# A minibinder against a Lactiplantibacillus plantarum glycosyltransferase

Target sequence: MVEDYSGLMSIYSKESPDLLRNAFDSILAQTILPKEFVCVLDGPIGLKLTEVVKWFKSECINRNIKIVFVKNPVNCGLGISLAEGLRACSYEYIGRFDSDDLNNPERMEVMLNYMLDCKINLNAVRTK

Starting binder: MKKYDMIKKLKKVSDKEFEEAFKKIEKIADKLKKEGYKNVKYFIKKIKEKGEEVYKFLELSFED

Predicted starting complex, target first:
Amino acid sequence: MVEDYSGLMSIYSKESPDLLRNAFDSILAQTILPKEFVCVLDGPIGLKLTEVVKWFKSECINRNIKIVFVKNPVNCGLGISLAEGLRACSYEYIGRFDSDDLNNPERMEVMLNYMLDCKINLNAVRTK
Amino acid sequence: MKKYDMIKKLKKVSDKEFEEAFKKIEKIADKLKKEGYKNVKYFIKKIKEKGEEVYKFLELSFED
Repeated sequence: MVEDYSGLMSIYSKESPDLLRNAFDSILAQTILPKEFVCVLDGPIGLKLTEVVKWFKSECINRNIKIVFVKNPVNCGLGISLAEGLRACSYEYIGRFDSDDLNNPERMEVMLNYMLDCKINLNAVRTK
Repeated sequence: MKKYDMIKKLKKVSDKEFEEAFKKIEKIADKLKKEGYKNVKYFIKKIKEKGEEVYKFLELSFED
């Protein structure tokens, strides 16, 4: 499969830095890496979380993953945060990752295989 | 528990084009249920910009 995708995560001030680090590690361990990752910073996040995010930015650069930040000046909540992040994603396929969850290594590969197998390509649907 | 989730971003599409994409997601969901995946769900999400509906998304999720 050669379809690129965007990763998406929302982070706010009360996230656990350790859980966030583990979530990021599981994203970097995906069998198919995102080509772009959108981090929504939903209000100020403090020093410890900033250090984890800065480390993740460095890891993305090393792996040729475009990292994008969307910064809200105040906490707006998950719904608004995700909507803003979705608009910032450049690719049609988007993986939403929770900041406090671990991801099985094959998650994105499995999802891409299912979505592409069924030809969710509007051009194909529209040809007579 | 293994969780799987993906979102498909749709550009401005006609109602007919959206319906066809939705039918394809339904077929994927049926296939996943047959293969034994649990909690198979799909959703439509619409995002407005300046009062207009600009983006439509189809989300598919399931569990192992």

The site on the glycosyltransferase comprised a strand carrying Y93 and I94, a helix bearing L86 and R87, and a helix running from E106 to C118. The binder paired its first strand with the target's strand, with its helix and other strands alongside. All structures and effects on binding described here were computed, not measured in a laboratory.

Each variant was compared with the parent, the best design up to that point. Substitutions always refer to the binder.

## 1. K24R

Predicted binding was improved by K24R, in the binder's helix. The lysine had rested against target K119 and I120 and hydrogen-bonded to the K119 backbone. Arginine bonded to the M115 backbone instead, perhaps helped by its longer reach. This variant became the parent.

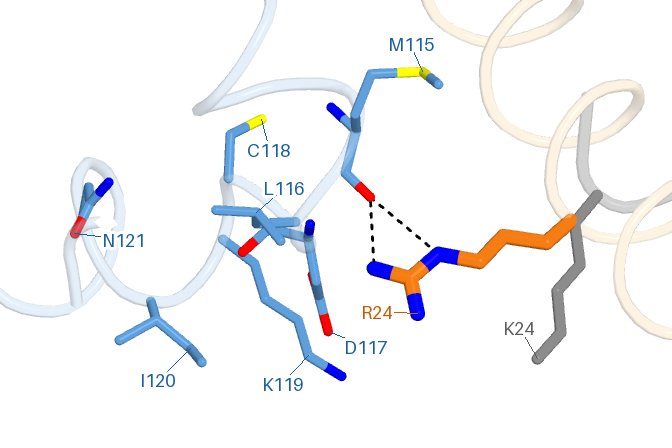
K24R near target M115, K119 and I120, with the old side chain gray, the new one orange and target residues blue. Each close-up shows one of several predicted models, with close polar atoms joined by dashes; the text counts only contacts that most of the models share.

## 2. L60R

L60R, in the third strand, sharply reduced predicted binding. Leucine had lain against target M111, whereas the variant could not be placed reliably at all. A charge was probably ill suited to this nonpolar patch. L60 stayed.

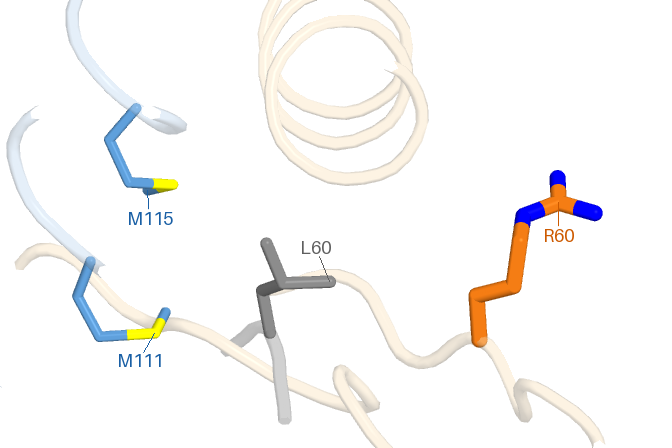
L60R beside target M111 and M115, with the variant laid onto the parent's pose.

## 3. D5S

With D5S in the first strand, the design was expected to be a stronger binder. Serine kept the backbone hydrogen bond to target R107 and added another bond to that residue, while binder M6 reached target M108. The small hydroxyl apparently fitted better than a carboxylate, and it was retained.

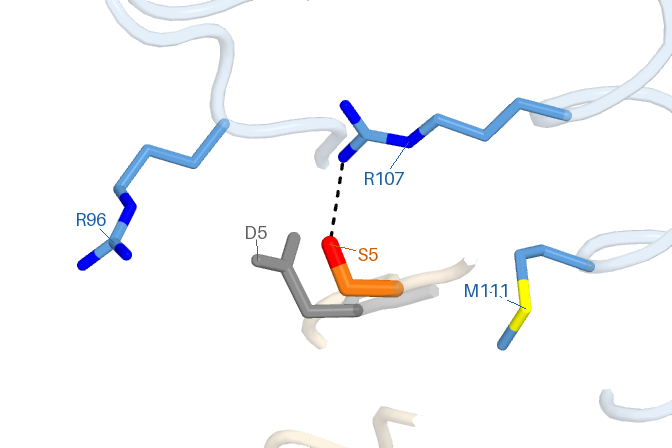
D5S with target R96, R107 and M111.

## 4. I7L + I28Y

I7L + I28Y greatly reduced predicted binding. In the first strand, L7 kept the backbone pairing with target I94 but lost isoleucine's packing against it. In the helix, Y28 still met target Y114 and also reached D117. Binder K9 lost contacts with target L86 and I94. Either substitution could have been responsible, and neither was kept.

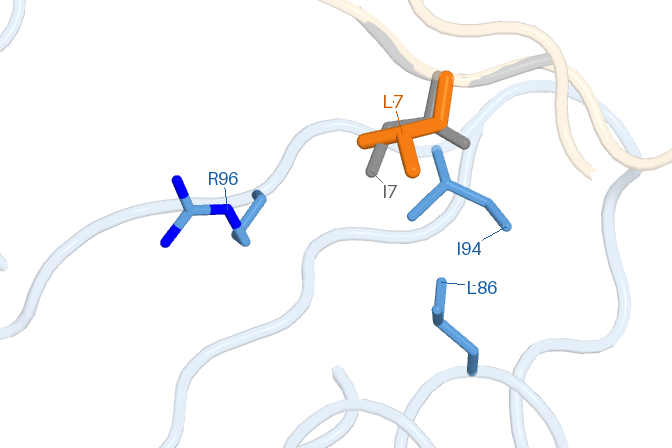
I7L with target L86, I94 and R96.

## 5. K3H + F43S + Y55F + F57Y

Predicted binding improved with K3H + F43S + Y55F + F57Y. In the third strand, F55 added target L86 to its contact with R87, while Y57 held L86 but left I94. H3 gave up a salt bridge to target D101, and position 43 had no lasting contact before or after. All were carried forward, though none could be credited alone.

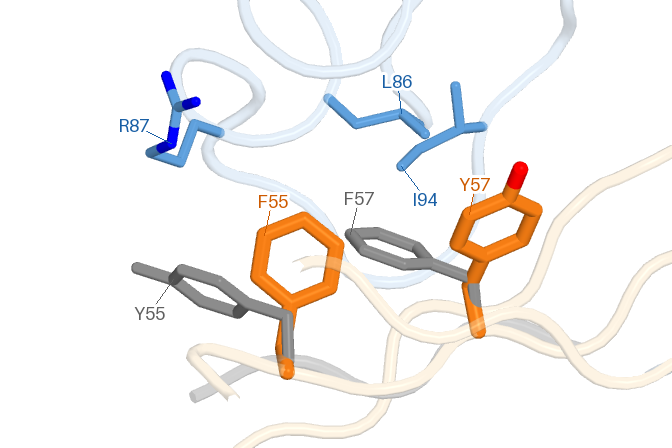
Y55F + F57Y beside target L86, R87 and I94.

## 6. I7V + I47V

The I7V + I47V variant was expected to be a weaker binder. V7 kept its hold on target I94 but no longer reached L86, while V47, in the second strand, met target A83 just as isoleucine had. The contacts pointed tentatively to position 7. The parent stood.

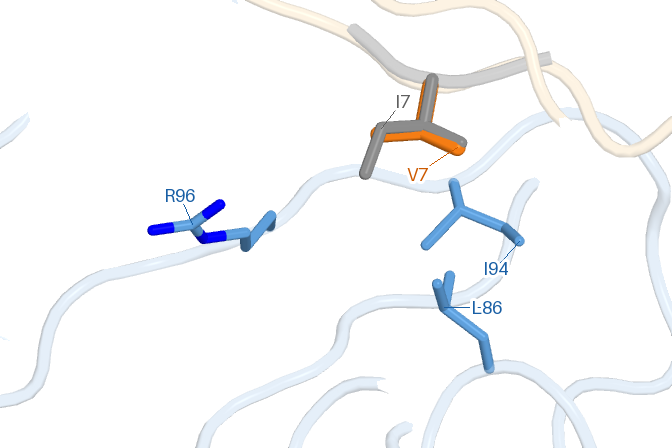
I7V with target L86, I94 and R96.

## 7. I7T

I7T alone reduced predicted binding and was discarded. Like valine, threonine preserved the contacts with target I94 but missed L86, and a new salt bridge from binder E59 to target R96 did not compensate. Of the residues tried here, only isoleucine spanned L86 and I94, probably because it combines length with branching near the backbone.

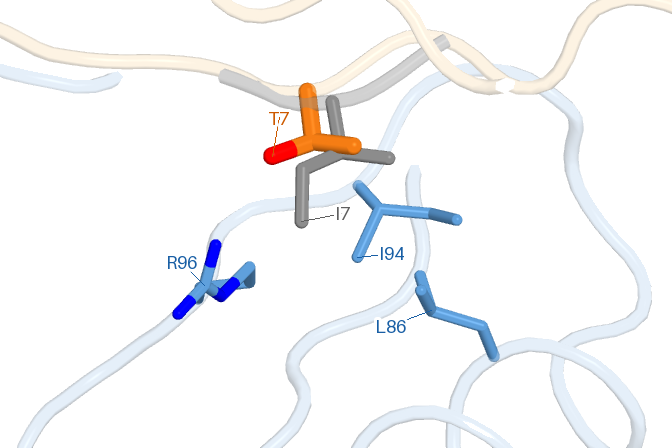
I7T with target L86, I94 and R96.

## 8. I25A + F55Y

Predicted binding fell steeply with I25A + F55Y. Shortening helix residue 25 removed its contact with target M115, which binder I28 also lost. Y55 touched target R87 but no longer L86. Thinner nonpolar packing was a plausible cause, although the substitutions were not separated. Both were dropped.

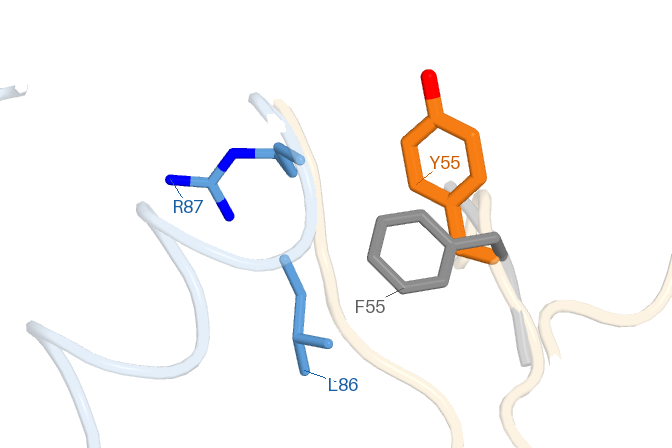
F55Y beside target L86 and R87.

## 9. K12G + F55V

K12G + F55V gave an expected stronger binder and the next parent. Loop position 12 had no steady contact in either form, and V55 gave up the ring's contacts with target L86 and R87. Binder I47 now met both, and binder K48 made a backbone hydrogen bond to R87. Removing the ring may have let the second strand approach, though the glycine could also have contributed.

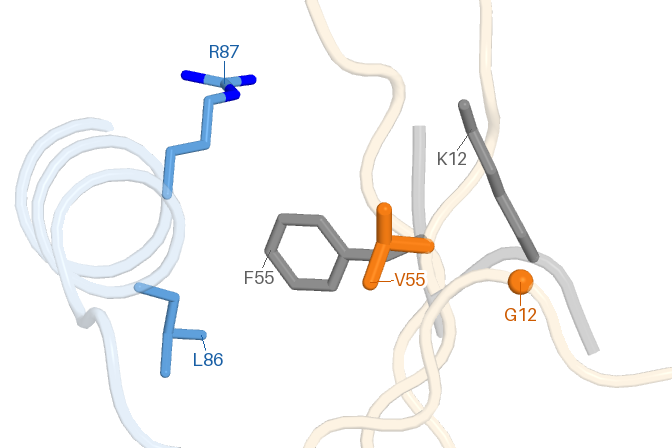
F55V + K12G, with target L86 and R87.

## 10. Y4V + I28V

Y4V + I28V was expected to be a much weaker binder and was set aside. In the first strand, Y4 had hydrogen-bonded to target E106 and covered R107, V110 and M111; valine touched only R107. Neighboring binder K2 and S5 lost their bonds to E106 and R107. V28 exchanged target M115 for C118. Loss of the ring seemed the likelier cause, but was not isolated.

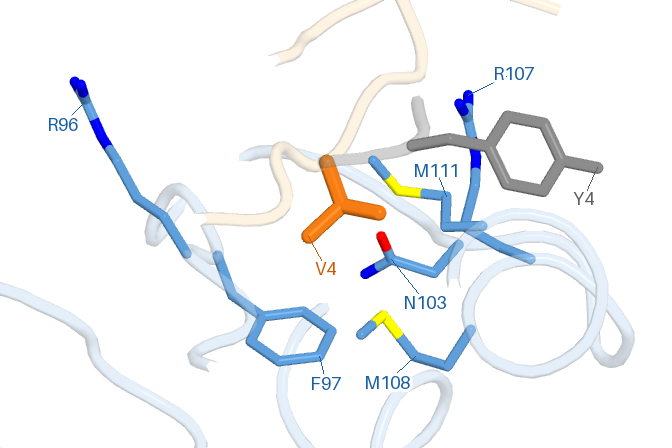
Y4V near target R107, M108 and M111, with the old binder laid onto the new pose.

## 11. L32Y

Predicted binding was greatly reduced by L32Y, in the helix. Both side chains lay against target Y114, but with tyrosine binder K31 lost Y114 and binder I25 lost target M115. The bulkier ring may have displaced the helix. Leucine remained.

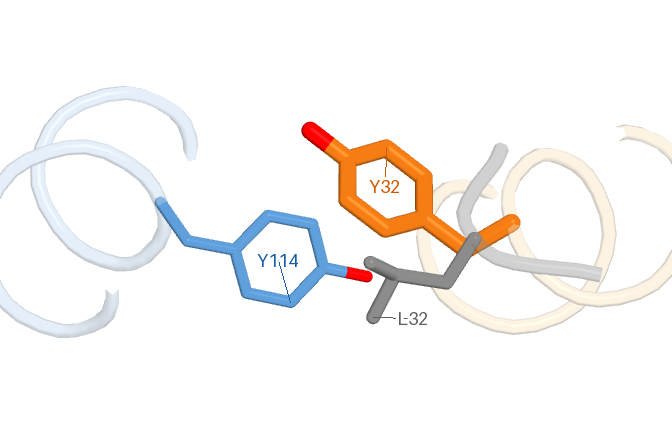
L32Y beside target Y114.

## 12. K8L + I28A

K8L + I28A improved predicted binding. In the first strand, K8 had touched only target Y93, whereas leucine also met E92 and I120. A28 left target M115 but stayed against Y114 and gained a backbone hydrogen bond to it. Binder G12 and E17 reached target R126 and V125, respectively. A better nonpolar fit, a closer helix or both may have outweighed contacts lost elsewhere with Y114 and M115. Both substitutions were adopted.

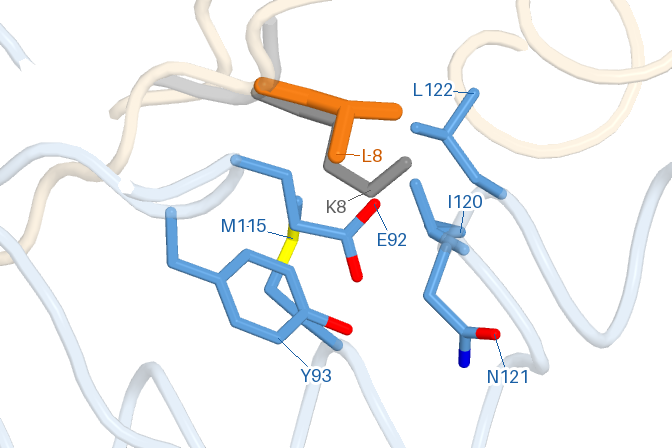
K8L among target E92, Y93, M115 and I120.

## 13. Y4F + L10V + I25V + I47V

Predicted binding was essentially unchanged by Y4F + L10V + I25V + I47V. F4 lost the hydrogen bond to target E106 but kept the ring's packing. V10 and V25 still met target L122 and I120, respectively, while V47 kept A83 and R87 but lost L86. This modest trimming seemed tolerable in combination, and the parent was kept.

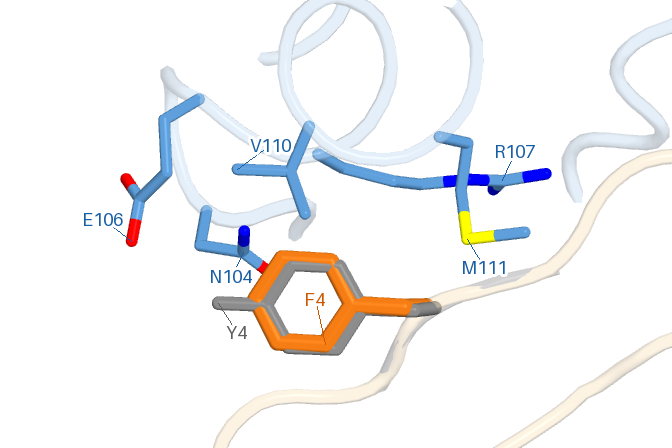
Y4F with target N104, E106, R107, V110 and M111.

## 14. R24F

R24F was expected to be a far weaker binder. In this parent, arginine hydrogen-bonded to the target K119 backbone and lay along K119, I120 and V125. Phenylalanine, which cannot donate a side-chain hydrogen bond, touched only C118, and binder L8 and I25 both lost I120. The position appeared to need a long, flexible donor, and R24 stayed.

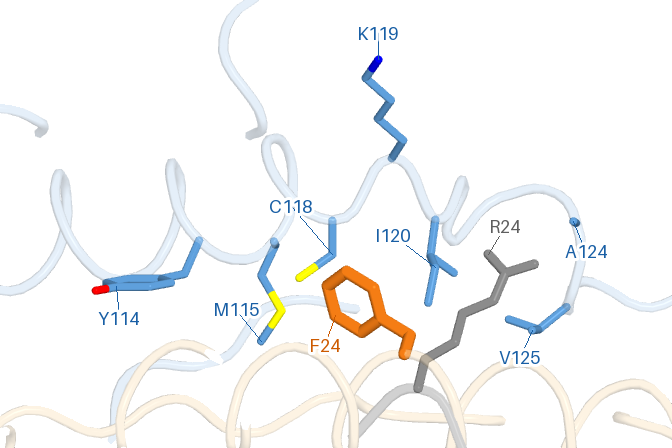
R24F near target C118, K119, I120 and V125.

## 15. Y4F

On its own, Y4F left predicted binding about the same and was not adopted. The ring still covered target R107, V110 and M111 and now touched N104, but the bond to E106 was gone. This suggested that the ring mattered more than its hydroxyl.

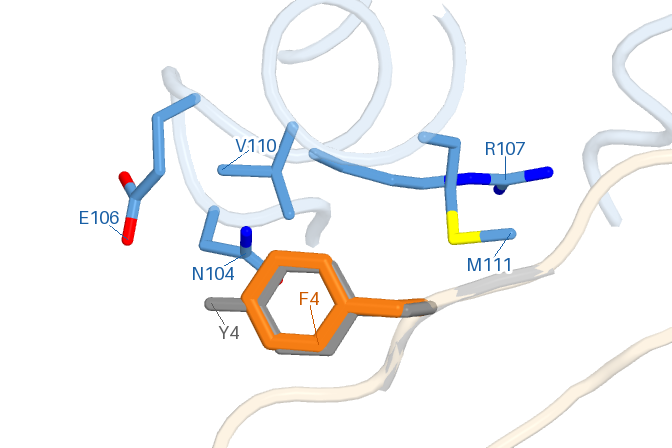
Y4F alone, with target N104, E106, R107, V110 and M111.

## 16. E20D

E20D, in the helix, made little difference to predicted binding. Glutamate had rested on target V125, which the shorter aspartate only grazed. Binder E17 lost its salt bridge to target R126, while binder K11 gained a backbone bond to it, suggesting an adaptable rim. The parent was retained.

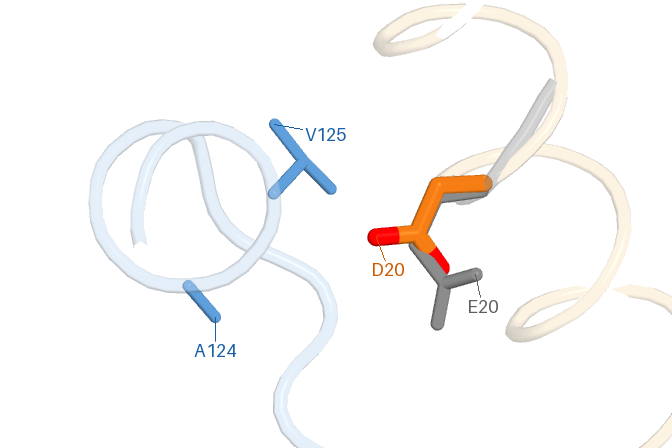
E20D beside target A124 and V125.

## The final design and what the target favors

Variant 12 was the best overall, with a confidently modelled interface and much better predicted binding than the start. It carried K3H + D5S + K8L + K12G + R24K's reverse, K24R, + I28A + F43S + Y55V + F57Y.

Final binder: MKHYSMILKLKGVSDKEFEEAFKRIEKAADKLKKEGYKNVKYSIKKIKEKGEEVVKYLELSFED

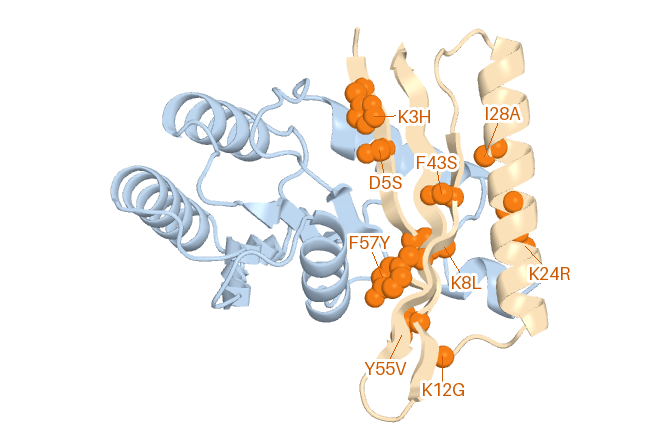
The final complex, with the target pale blue, the binder pale orange and side chains that differ from the start as orange spheres.

The predictions favored an interface built on the binder's first strand, paired with target E92 and I94. Along it, the preferred side chains were an aromatic ring at 4 over target R107, V110 and M111, a small hydroxyl at 5, and isoleucine at 7 between target L86 and I94. M6 lay among the target's nonpolar residues throughout. In the helix, the predictions favored arginine at 24 to reach the target backbone and leucine at 32 against Y114. Leucine at 8, alanine at 28 and valine at 55 were supported only alongside other substitutions.

The predictions argued against arginine at 60 beside target M111, aromatic rings at 24 or 32, and shorter side chains at 7. Valine at 4 and alanine at 25 also warranted caution, each having appeared in a pair that greatly reduced predicted binding.